Antibody Fv design against the bacterial addiction module antidote protein HigA

Target sequence: MKMKTRTRKPTSVGEMLNEEFLIPLKLTQKVFADHLGVDVKTINRLINGRTSVTATLALKIASALGTTPEFWMNLQIATDLWELQNTKIKLPGQISA

Starting Fv, numbered sequentially along each chain: VH: EVQLVESGGGLVQPGGSLRLSCAASGYTIDDSTMNWVRQAPGKGLEWVGMILVEYDYPRYNQKFKDRFTISVDKSKNTLYLQMNSLRAEDTAVYYCARTAEERFKKYFAYWGQGTLVTVSS VL: DIQMTQSPSSLSASVGDRVTITCRASKTISNNLAWYQQKPGKAPKLLIYSTSSLQSGVPSRFSGSGSGTDFTLTISSLQPEDFATYYCQQYYASPWTFGQGTKVEIK

Backbone model:
Amino acid sequence: MKMKTRTRKPTSVGEMLNEEFLIPLKLTQKVFADHLGVDVKTINRLINGRTSVTATLALKIASALGTTPEFWMNLQIATDLWELQNTKIKLPGQISA
Amino acid sequence: EVQLVESGGGLVQPGGSLRLSCAASGYTIDDSTMNWVRQAPGKGLEWVGMILVEYDYPRYNQKFKDRFTISVDKSKNTLYLQMNSLRAEDTAVYYCARTAEERFKKYFAYWGQGTLVTVSS
Amino acid sequence: DIQMTQSPSSLSASVGDRVTITCRASKTISNNLAWYQQKPGKAPKLLIYSTSSLQSGVPSRFSGSGSGTDFTLTISSLQPEDFATYYCQQYYASPWTFGQGTKVEIK
């Protein structure tokens, strides 16, 4: 499955979690972390963009918020690829048949 | 010119179903948050729900979650509201609306003209 | 759910009058407040967002103020085309909720 090429920065996992879920639901990071059974620092680092979402954390977030885990993992993929697209990373050529 | 045009409203019996459409033109809805808002005759406005179109992720006013489904067909640039188990209280004009350009701020900058749904015996 | 209570429910005023409509939230909504105008048979039209920011194309006689739980829409000099019903809306917490409306009638 091909990833979308974007003209603007995609919403990060942290932005989505905080701005579209926690704030509208009136959930603090601590209350949410306690519900998931994780350290509040784990949620804080995710929201601030300091860490990527793991598959385990995506499963927990999805269960709590009524999404699929793929929703969260796909946001991470999109963000990671966007950031690399905007760097000067040297890419190898395609291997010829 | 951004335009939103609702259709599919009409008369339906209690317990029935109806699907509303909102055709968007003048922009692609792919990067927008699209909403349904309703207004009962002579009454105020009530938010039904929205969809983060880019992520195909609907969110609902919990009052409607079990009976209403929001979806999008990006190829047709069209938003849908599937309404099931309709009640007399669902009689309203249904508007589609686009959230403003500012990401995460859920105020409604563009509105269609609405489609009337009447639920009556 | 955050309740939005408008007052008055209706008012009558003359052309040129200063008109004030209030909107109170049942909980703090910071500055996440919008105002809409609706004329009979028409869709709502956005006037103001973020409490005091005027939407493009809206006449400068409209202004908004307030914070927290108490908000005001002001029409500094009422014009004949301002006959309408006005709604406030919070977008701080889901579900997004509207006030019940204020009908402005021109004498």

Every structure here was predicted, and every binding outcome was inferred from those structures rather than measured.

1. Light-chain Y92->H + A93->G changed a tyrosine that grazed target I23 and P24 and an alanine that rested against target K26. Predicted binding was essentially unchanged, so the starting Fv remained the working design. H92 grazed the same pair, and G93 only brushed P24 and K26, suggesting that the alanine's packing contributed little.

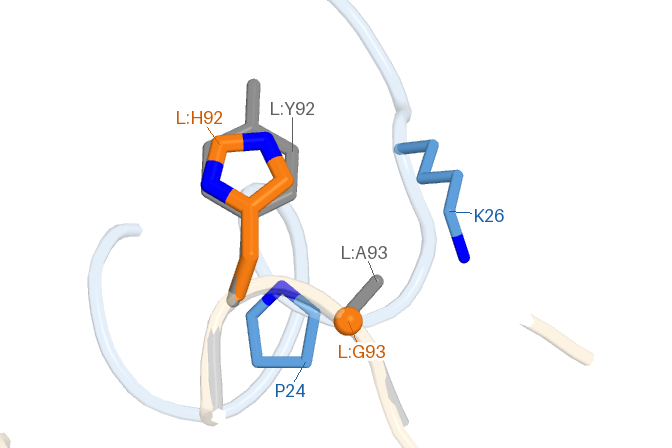
Light-chain Y92->H + A93->G near target P24 and K26, with old side chains gray, new ones orange and target residues blue. Dashes in these pictures mark polar contacts in a single prediction; only those that persist from model to model count as bonds in the text.

2. Heavy-chain Y55->D + F104->L replaced two aromatic residues. Y55 hydrogen-bonded to the backbone of target T11 and lay against M16, F71 and L75, while F104 covered target T11, E19 and E20. The variant was inferior by the score and was dropped. It could not be placed reliably on the target, so lost aromatic packing is only a possible explanation.

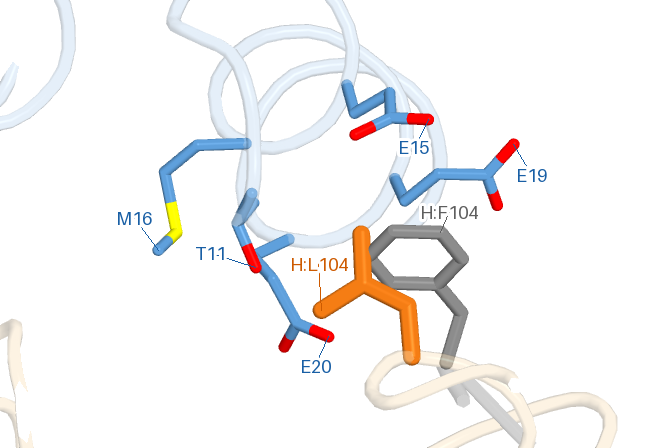
Heavy-chain F104->L with target T11, E15, M16, E19 and E20.

3. Heavy-chain R103->T removed an arginine that hydrogen-bonded to target T11 and the K9 backbone but sat near the like charge of target R8. Predicted binding was reduced, and the arginine stayed. No dependable pose emerged, but the long side chain's hydrogen bonds probably outweighed any repulsion.

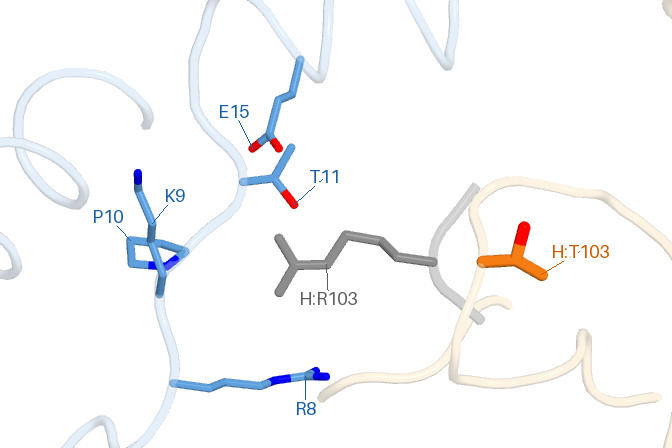
Heavy-chain R103->T with target R8, K9, P10 and T11.

4. Heavy-chain E54->D shortened an acid that lay against target R6 and formed a salt bridge with it. This improved predicted binding and gave a new working design. D54 kept the bridge without the packing, heavy-chain D31 gained packing and a salt bridge with target R8, and heavy-chain Y55 settled against target T11. The shorter acid may have let the neighboring loops seat better.

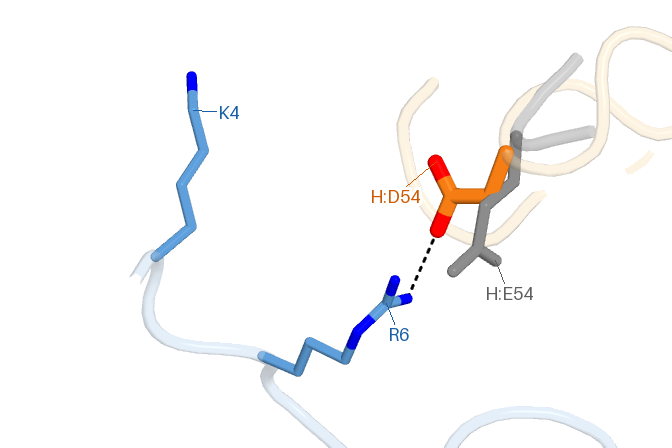
Heavy-chain E54->D beside target K4 and R6.

5. Heavy-chain Y57->R + F104->V exchanged a tyrosine touching target F21, T67 and F71 and the phenylalanine touching target T11, E15, E19 and E20. The pair was far inferior by the score and was discarded. Its placement was uncertain, though a charge in a largely hydrophobic patch and the loss of the phenylalanine ring could each have been costly.

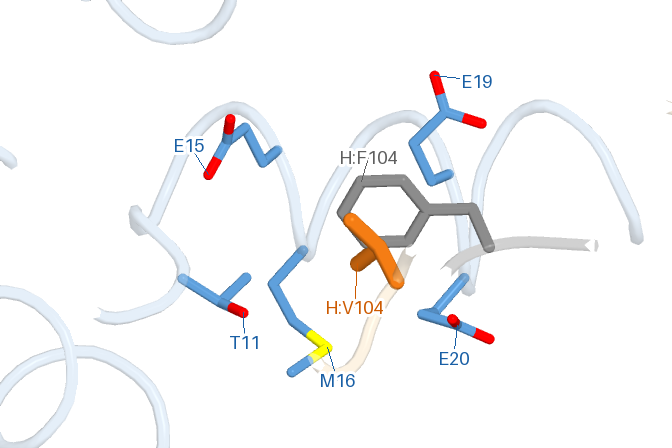
Heavy-chain F104->V with target T11, E15, M16, E19 and E20.

6. Light-chain Y92->L + A93->P altered two residues that both now leaned on target K26. Superior by the score, this variant became the working design. P93 kept the K26 contact, L92 skimmed target I23 and P24, and light-chain S94 gained packing with P24, although heavy-chain Y55 lost its contacts with target T11. Proline may have stiffened the loop helpfully, but neither substitution was tested alone.

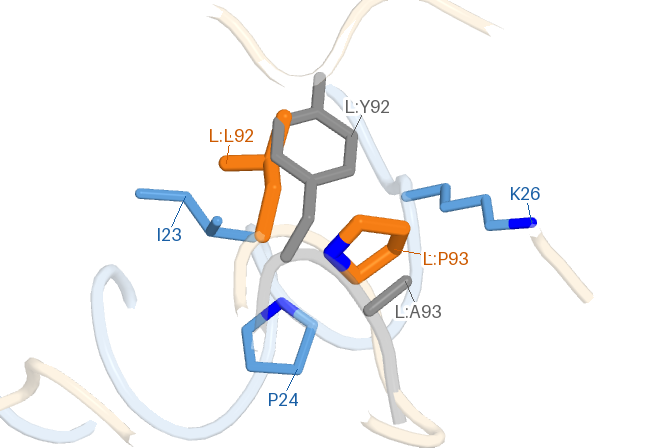
Light-chain Y92->L + A93->P beside target I23, P24 and K26.

7. Heavy-chain L52->M + P58->T changed a leucine lying against target M16 and E20 and a proline with no consistent target contact. Predicted binding was greatly improved, and both were carried forward. M52 touched only M16, and T58 stayed off the target. Heavy-chain Y55 regained its packing and backbone hydrogen bond at target T11 but left F71, heavy-chain Y57 traded target T67 for E20, and light-chain P93 lost target K26. A flexible methionine, a backbone freed from proline, or both may have let the heavy-chain loop resettle.

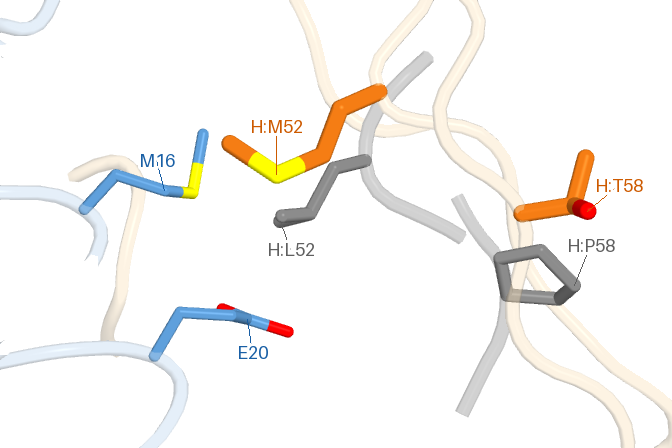
Heavy-chain L52->M + P58->T with target M16 and E20.

8. Heavy-chain K106->S + light-chain L92->E replaced a lysine salt-bridged to target E20 and a leucine resting on target P24. The working design was retained because predicted binding was reduced. Neither new residue held a contact, although heavy-chain Y57 gained a hydrogen bond to E20. The lost charge pair, the lost nonpolar contact or both were the likely cause.

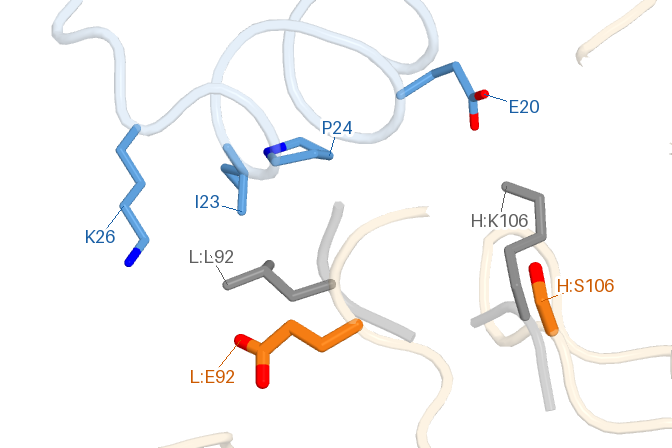
Heavy-chain K106->S + light-chain L92->E with target E20, I23, P24 and K26.

9. This trial combined heavy-chain T99->S + E101->P + K106->R + light-chain W96->L. The E101 backbone hydrogen-bonded to target R8 and K106 paired with target E20, while the other two had no lasting contact. The combination was superior by the score, and all four entered the working design. P101 and R106 preserved those interactions, and S99 and L96 stayed clear of the target. Heavy-chain Y57 gained a hydrogen bond to E20, and heavy-chain F104 lost target E15. Loop stiffening by proline or arginine's broader charged group might have helped, but the contacts single out neither.

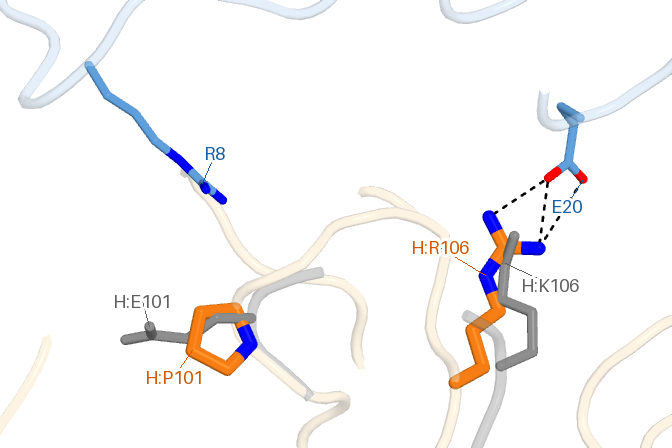
Heavy-chain E101->P + K106->R with target R8 and E20.

10. Heavy-chain D30->E + F104->P lengthened an acid paired with target K4 and removed the ring spanning target T11, M16, E19 and E20. Predicted binding was sharply reduced, and neither was kept. In a shifted pose, E30 scarcely reached K4 and P104 touched only E19 and E20, while heavy-chain D31 switched from target R8 to K4. Losing the ring plausibly unseated the interface, though the longer acid may have contributed.

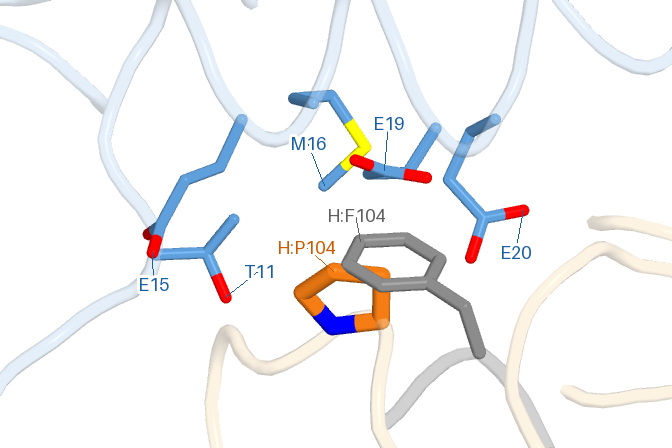
Heavy-chain F104->P with target T11, E15, M16, E19 and E20.

11. Heavy-chain M52->L + D54->E + T58->S + light-chain L92->Y included three returns to starting residues. M52 touched target M16, D54 bridged target K4 and R6, T58 had no regular partner, and L92 lay on target P24. The result was far inferior by the score and was set aside. L52 still met M16, S58 stayed free, and Y92 hydrogen-bonded to target E19 and touched I23. E54 bridged only R6, while heavy-chain D31 lost target R8 and heavy-chain Y57 lost its hydrogen bond to target E20. Together with trial 4, this suggests that the longer acid caused part of the decline.

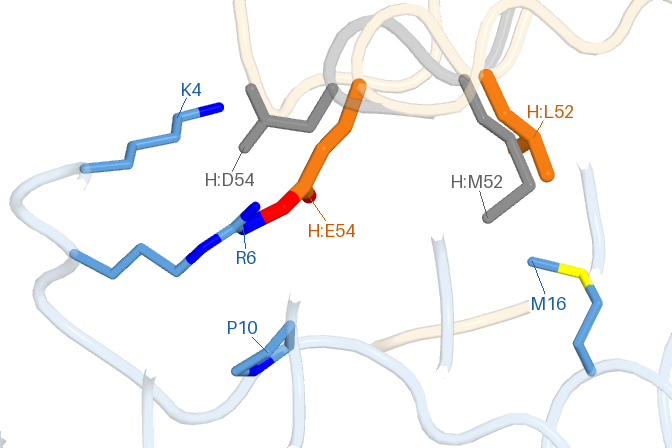
Heavy-chain M52->L + D54->E with target K4, R6, P10 and M16.

12. Light-chain T28->E + L92->W changed a threonine just within reach of target K26 and the leucine on target P24. Predicted binding was reduced, leaving the working design as it was. E28 made no persistent contact, and W92 lay against target I23 instead of P24. The bulky ring may have fitted this edge less well than leucine, although an effect of E28 cannot be excluded.

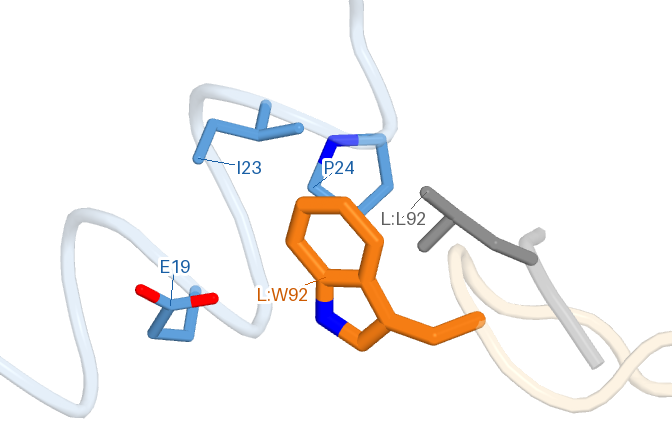
Light-chain L92->W near target E19, I23 and P24.

13. Heavy-chain A100->S added a hydroxyl at a position without stable target contact. The two designs were comparable by the score, and alanine was kept. S100 also stayed off the target, which probably explains the tolerance, and new packing between light-chain L92 and target I23 brought no evident benefit.

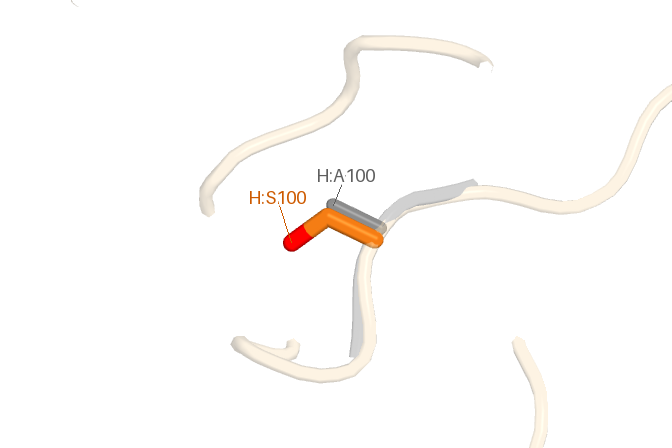
Heavy-chain A100->S, with no target residue near enough to draw.

14. Heavy-chain Y55->N + light-chain T28->R replaced a tyrosine that hydrogen-bonded to target T11 and lay against T11 and L75, and the threonine grazing target K26. With predicted binding about unchanged, the pair was not adopted. N55 touched target F71 and L75, and R28 found no steady partner. Heavy-chain D31, M52 and Y57 gained contacts with target R8, T11 and M16 respectively, while heavy-chain D54 lost target K4. These gains may have offset the losses.

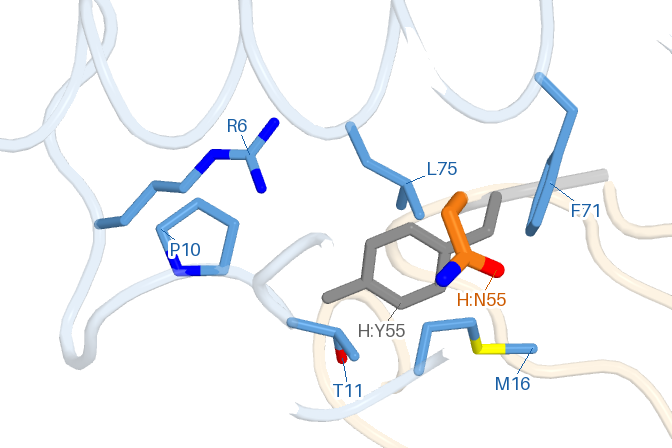
Heavy-chain Y55->N with target T11, M16, F71 and L75.

15. Light-chain T51->A trimmed a residue that did not consistently touch the target. Predicted binding was effectively unchanged, and the working design kept threonine. A51 was likewise out of contact, so the position probably mattered little to recognition.

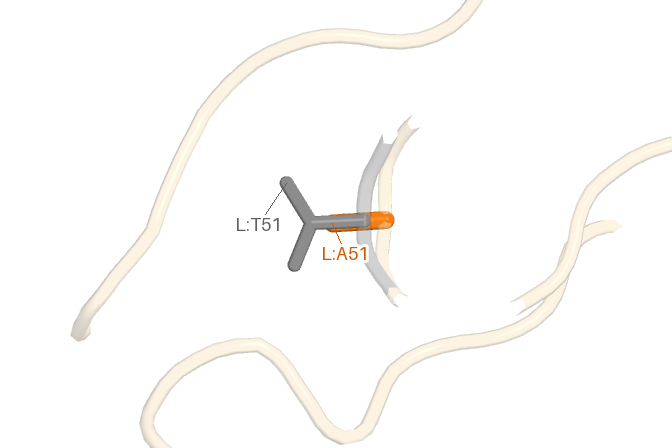
Light-chain T51->A, with no target residue close enough to show.

16. Heavy-chain D31->Y + F104->V removed the acid paired with target R8 and the ring over target T11, M16, E19 and E20. By the score the variant was far inferior, and it was rejected. The pose moved, with Y31 lying along target K4, T5 and R6, V104 reaching only target E15 and E19, and heavy-chain Y55 losing its hydrogen bonds to T11. Both the missing salt bridge and valine's smaller surface could have contributed.

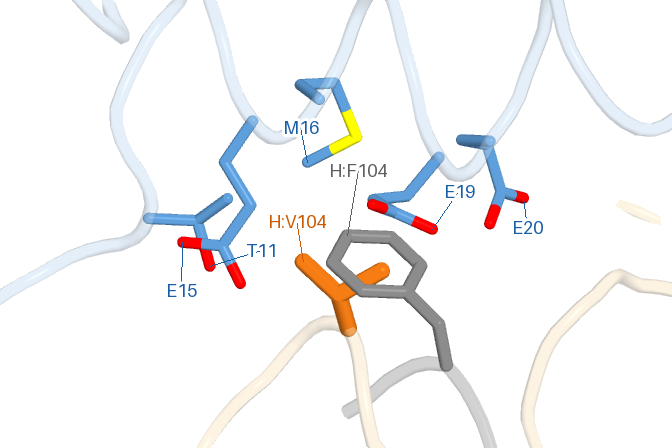
Heavy-chain F104->V beside target T11, E15, M16, E19 and E20.

The best design was the working design from trial 9, with predicted binding greatly improved over the start. It carried heavy-chain L52->M + E54->D + P58->T + T99->S + E101->P + K106->R and light-chain Y92->L + A93->P + W96->L.

Final Fv: VH: EVQLVESGGGLVQPGGSLRLSCAASGYTIDDSTMNWVRQAPGKGLEWVGMIMVDYDYTRYNQKFKDRFTISVDKSKNTLYLQMNSLRAEDTAVYYCARSAPERFKRYFAYWGQGTLVTVSS VL: DIQMTQSPSSLSASVGDRVTITCRASKTISNNLAWYQQKPGKAPKLLIYSTSSLQSGVPSRFSGSGSGTDFTLTISSLQPEDFATYYCQQYLPSPLTFGQGTKVEIK

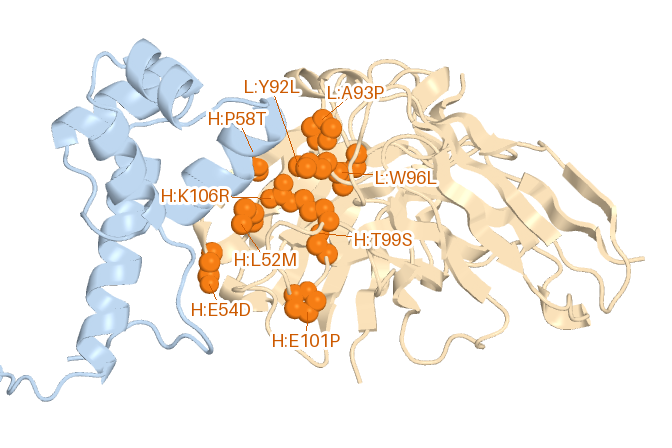
The final complex, with the target pale blue, the binder pale orange and side chains that differ from the start as orange spheres.

Against HigA, the predictions favor acids at heavy-chain 30, 31 and 54 facing target K4, R8 and R6, with aspartate preferred to glutamate at 54. They favor arginine at heavy-chain 103 for hydrogen bonds to target K9 and T11, and positive side chains at heavy-chain 59 and 106 around target E20. The favored packing comes from heavy-chain M52 on target M16, heavy-chain Y57 on target F21 and F71, heavy-chain F104 across target T11, M16, E19 and E20, and compact nonpolar residues at light-chain 92 and 93 on target P24. An aromatic ring at heavy-chain 55 appears less essential.

The predictions argue against shortening heavy-chain R103 to threonine. More tentatively, because these substitutions always came with others, they disfavor acidic or bulky residues at light-chain 92 and loss of the ring at heavy-chain 104, which accompanied reduced predicted binding every time it was tried.